Mutating a minibinder against a bacterial 2Fe-2S ferredoxin domain

The target was a bacterial 2Fe-2S ferredoxin-type domain-containing protein: MPRVTFVDSDQVSTTMCVDSGTSVMDASMEAGLDGIRADCAGNLMCATCHVYVDSEWLRLLGEREPEEEMLLDETSAPRTEASRLSCQIVLTDELDGITVRFPAEQ

The starting design was a 64-residue minibinder: SKERRRIKRLKKEAKKIYKKMMKSKNEEARYVMTRLYERFQAQGDLKAVKAFLRTTKKILKKYQ

The binder's second and third helices lay across two neighbouring parts of the target. One was a loop region including Asp39, Cys40, Leu44 and Met45. The other was helical, with Pro66 and Met70 beside acidic Glu67 and Glu74. All structures and binding changes here were computed, not measured.

The first candidate changed binder Ile59 to Met, in helix 3, where the isoleucine rested on target Met70 and Glu74. This variant was predicted to engage the target more strongly than the start and became the running best. Methionine kept both contacts, and binder Lys62 gained a hydrogen bond to the target's Asp73 backbone. A flexible, unbranched chain probably fitted this patch better.

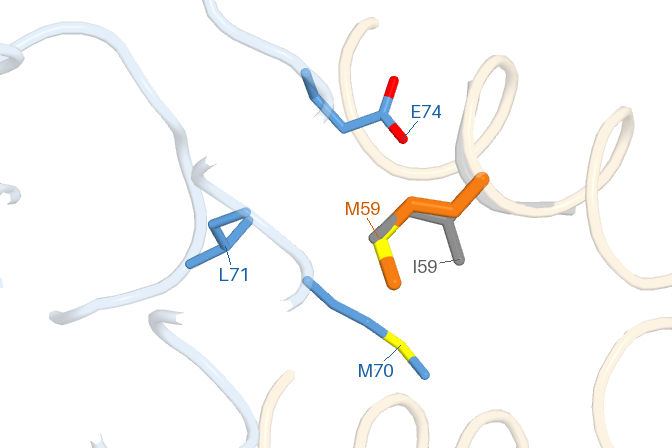
Ile59 to Met near target Met70, Leu71 and Glu74, with the old side chain gray, the new one orange and target residues blue. The close-ups each come from a single predicted structure, whose polar contacts are dashed; the text follows the consensus of the predictions, so the two can differ.

Next came Gln43 to Val, Lys47 to Arg and Ala48 to Pro. The binder's loop residue Gln43 touched target Met45; in helix 3, Lys47 formed a salt bridge with target Asp39 and Ala48 only grazed the site. Predicted association improved, and all three were kept. Valine stayed on target Met45, proline remained peripheral, and arginine kept the bridge while hydrogen bonding to the target's Arg37 backbone. A nonpolar partner for the methionine may have helped, though no mutation was isolated.

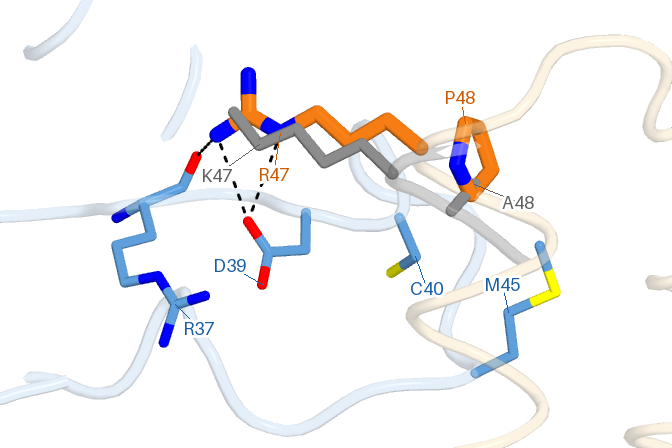
Lys47 to Arg and Ala48 to Pro, with target Arg37, Asp39, Cys40 and Met45.

Arg35 to Met and Arg47 to Ile replaced two binder arginines, the first bridging from helix 2 to target Glu65 and Glu67, the second to target Asp39. Computed binding fell sharply, and the pair was dropped. The replacements still touched target Glu67 and Asp39, but without salt bridges, suggesting that these acids needed charged partners.

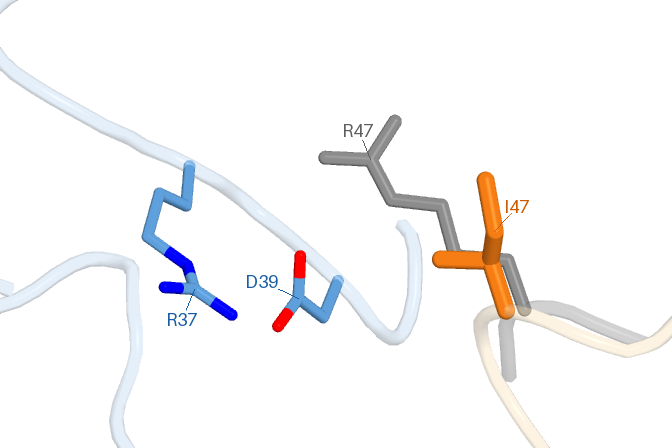
Arg47 to Ile, with target Arg37 and Asp39.

Another candidate combined Glu28 to Asn, Val32 to Ser and Arg39 to Lys in helix 2. The glutamate touched target Met70, the valine target Pro66, Glu67 and Met70, and the arginine target Leu44 and Glu67. This variant was predicted to engage far less strongly than the running best. It could not be placed reliably on the target, so there were no contacts to explain the loss.

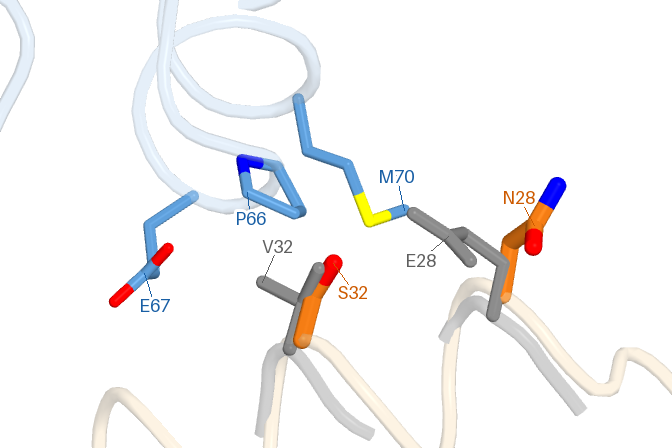
Val32 to Ser and Glu28 to Asn, with target Pro66, Glu67 and Met70.

Leu36 to Ile, Val43 to Lys and Lys58 to Arg followed. The helix 2 leucine lay against target Met45 and Glu67, the valine shared that methionine, and the helix 3 lysine brushed target Glu74. Modelled association deteriorated badly. Binder Lys43 and Arg58 made new hydrogen bonds, but Ile36 lost target Met45. Less nonpolar cover and a new charge beside that methionine may have outweighed those bonds.

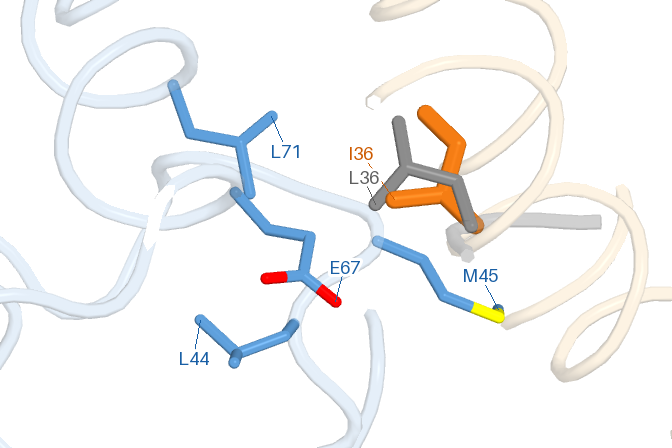
Leu36 to Ile, with target Leu44, Met45, Glu67 and Leu71.

Glu28 to Asp, Arg39 to Thr and Pro48 to Ile altered, respectively, a contact with target Met70, a salt bridge to target Glu67 and a faint touch on the target loop. Predicted binding went down. Isoleucine reached target Cys40 and threonine met target Met45, but the bridge was gone and aspartate scarcely reached target Met70. Shortening the two helix 2 side chains was a plausible cause.

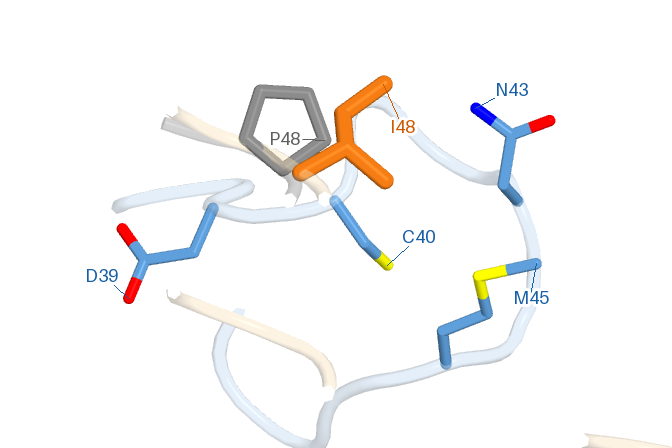
Pro48 to Ile, with target Asp39, Cys40, Asn43 and Met45.

Glu28 to Leu and Phe40 to Leu changed helix 2 residues resting on target Met70 and Met45, respectively. The variant engaged more strongly in the model and became the running best. Both leucines kept those partners, while binder Leu36 traded target Met45 for Leu71 and binder Pro48 settled on target Cys40. Leucine might suit a methionine better than glutamate did, or the smaller residue at 40 might have eased packing.

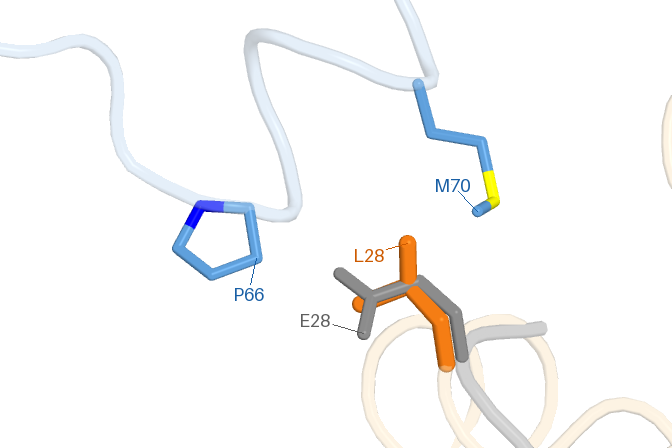
Glu28 to Leu, with target Pro66 and Met70.

Arg47 to Lys and Pro48 to Ala restored two starting residues. The arginine held target Asp39 and the Arg37 backbone, and the proline touched target Cys40. Predicted association held about level, so the running best stayed. Lysine kept the salt bridge without the backbone bond, and alanine kept the cysteine contact. Positive charge at 47 apparently mattered more than that extra bond.

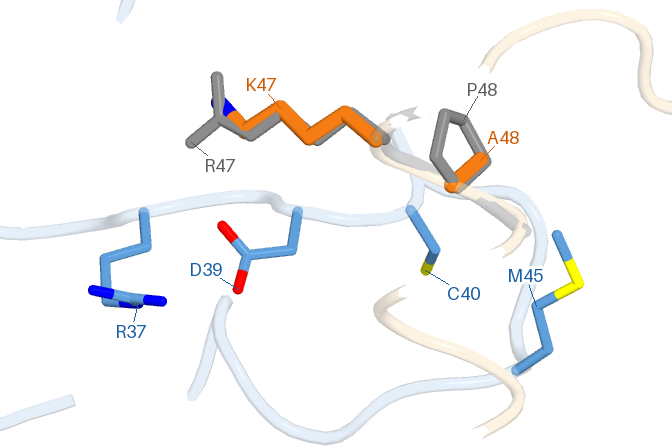
Arg47 to Lys and Pro48 to Ala, with target Arg37, Asp39, Cys40 and Met45.

Leu36 to Gln came with Thr56 to His. The leucine touched target Glu67 and Leu71, while the threonine, in helix 3, had no stable partner. Computed binding went up, and both mutations were carried forward. Glutamine hydrogen bonded to the target's Leu44 backbone, histidine lay against target Met45, and binder Arg35 regained a bridge to target Glu65. Satisfying a backbone polar group or covering the methionine could each have contributed.

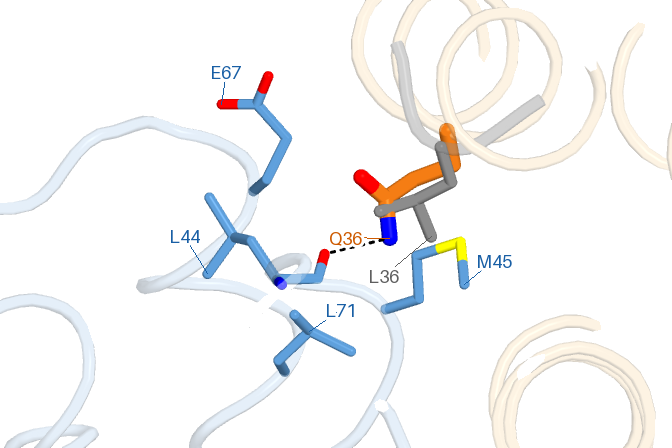
Leu36 to Gln, with target Leu44, Met45, Glu67 and Leu71.

Val32 to Leu was tried alone, where valine sat against target Pro66, Glu67 and Met70. The variant was predicted to engage far more weakly than the running best. Leucine exchanged target Pro66 for Leu71, binder Arg35 lost its bridge to target Glu65, and binder Gln36 and Arg39 lost packing against target Glu67. The added bulk probably disturbed the seating of helix 2.

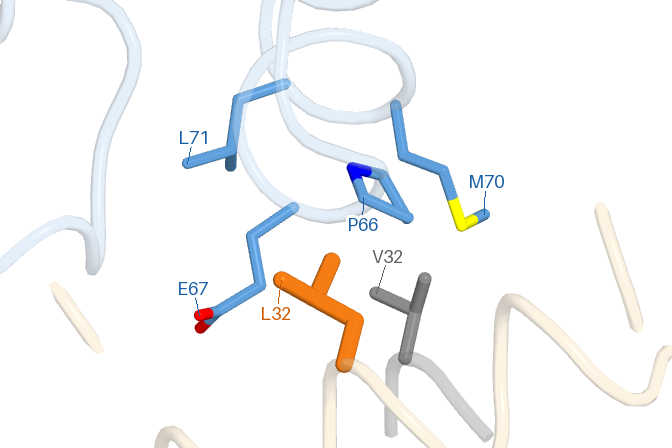
Val32 to Leu, with target Pro66, Glu67, Met70 and Leu71.

The next candidate carried Lys2 to Arg, Val43 to Ile and His56 to Gln. The helix 1 lysine had no lasting target contact, while the other two touched target Met45. Modelled association deteriorated. Isoleucine added target Asn43, but neither the arginine nor the glutamine found a steady partner. Poorer packing around the methionine was a likely cost.

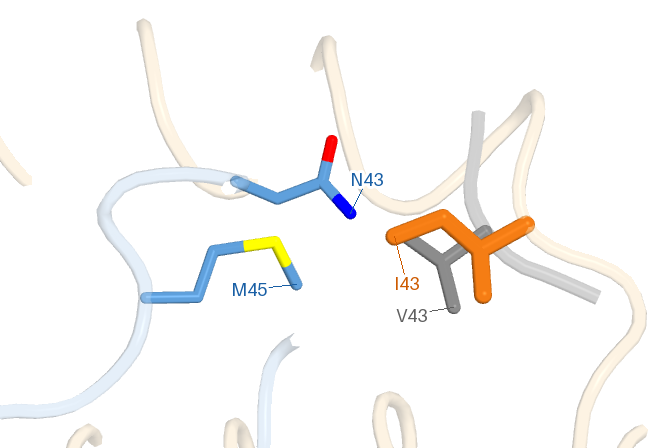
Val43 to Ile, with target Asn43 and Met45.

Arg47 to Tyr and His56 to Trp replaced partners of target Asp39 and Met45, respectively. Predicted binding dropped. Tyrosine only skimmed the aspartate, tryptophan moved onto target Met70, and binder Lys58 and Lys62 lost their hydrogen bonds to the target backbone. Either the missing charge or the bulky ring at 56 could have been responsible.

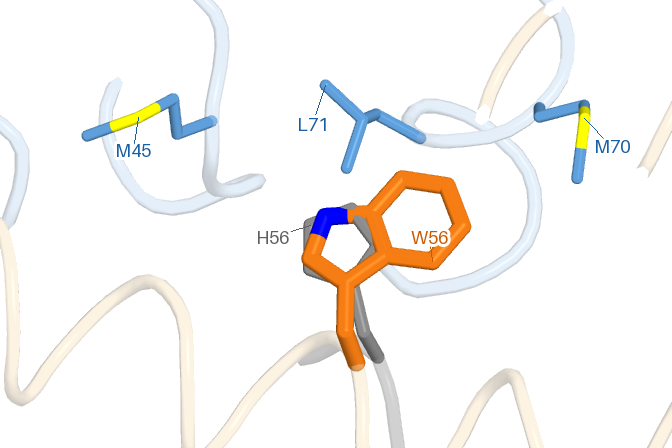
His56 to Trp, with target Met45, Met70 and Leu71.

Ala51 to Gly and Phe52 to Ser came in helix 3, where alanine touched target Asp39 and Cys40 and phenylalanine touched target Met45. In the model, this variant engaged much less strongly than the running best. Serine still met the methionine, but glycine made little contact, and binder Val43 and Arg47 lost packing. Reduced nonpolar surface and a less stable helix were both plausible reasons.

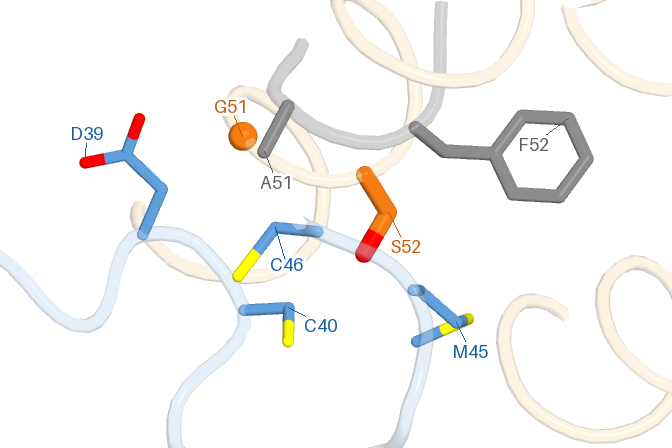
Ala51 to Gly and Phe52 to Ser, with target Asp39, Cys40, Met45 and Cys46.

Val43 to Ile and His56 to Gln, both replacing contacts with target Met45, then returned with binder Lys2 unchanged. Predicted association was weaker than for the running best. Isoleucine again added target Asn43, and glutamine again left the methionine. The helix 1 mutation was evidently not needed for the earlier loss.

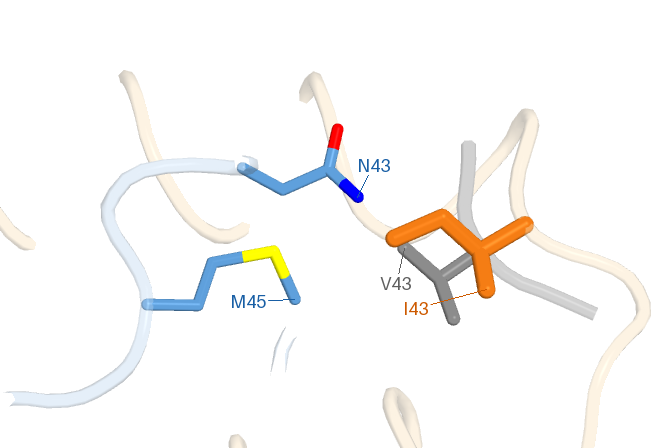
Val43 to Ile, beside target Asn43 and Met45.

Arg39 to Gly removed a side chain that lay along target Leu44 and Met45 and paired with target Glu67. Computed binding went down steeply. Glycine barely reached the methionine, and several helix 3 contacts disappeared too. Arginine probably supplied both charge and packing, and glycine may also have loosened helix 2.

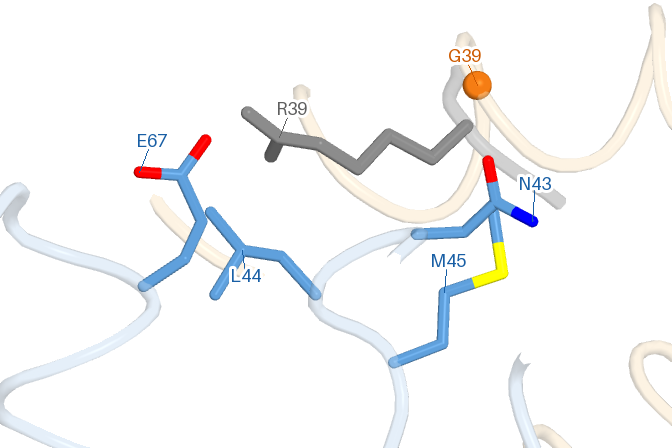
Arg39 to Gly, with target Asn43, Leu44, Met45 and Glu67.

Val43 to Leu changed only the binder's loop contact with target Met45. The variant was predicted to engage less strongly than the running best. Leucine kept that contact, but binder Arg39 lost packing on target Met45 and Glu67. As the lysine and isoleucine candidates also suggested, there seemed to be little room beyond valine.

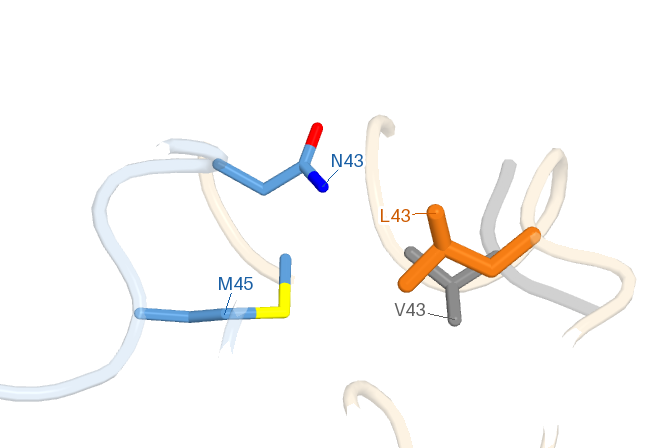
Val43 to Leu, with target Asn43 and Met45.

The overall best was the ninth candidate, carrying Glu28 to Leu, Leu36 to Gln, Phe40 to Leu, Gln43 to Val, Lys47 to Arg, Ala48 to Pro, Thr56 to His and Ile59 to Met. It was predicted to bind far better than the start, with a confidently modelled interface.

Its sequence was: SKERRRIKRLKKEAKKIYKKMMKSKNELARYVMTRQYERLQAVGDLRPVKAFLRTHKKMLKKYQ

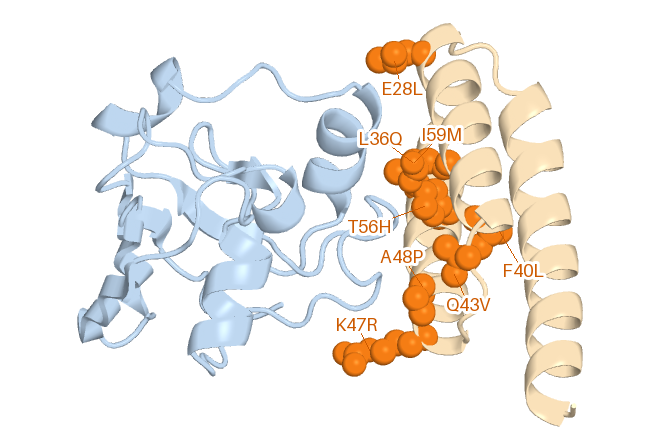
The whole final complex, with the target pale blue, the binder pale orange and side chains that differ from the start as orange spheres.

For this target, the predictions favored positive binder residues facing the acids: Arg35 and Arg39 at target Glu67, Arg or Lys at 47 with Arg54 at target Asp39, and Lys62 at target Glu74. They also favored closely fitted packing, with binder Val43, Phe52 and His56 around target Met45, binder Val32 and Met59 on target Met70, and binder Ala51 on target Cys40, alongside a hydrogen bond from binder Gln36 to the target backbone.

Single mutations gave the clearest predictions: prefer Met to Ile at 59, and avoid Leu in place of Val at 32 or 43 and Gly at 39. Combined mutations argued, less certainly, against removing the charges at 35 and 47, trimming 51 and 52, or replacing His56 with Gln or Trp.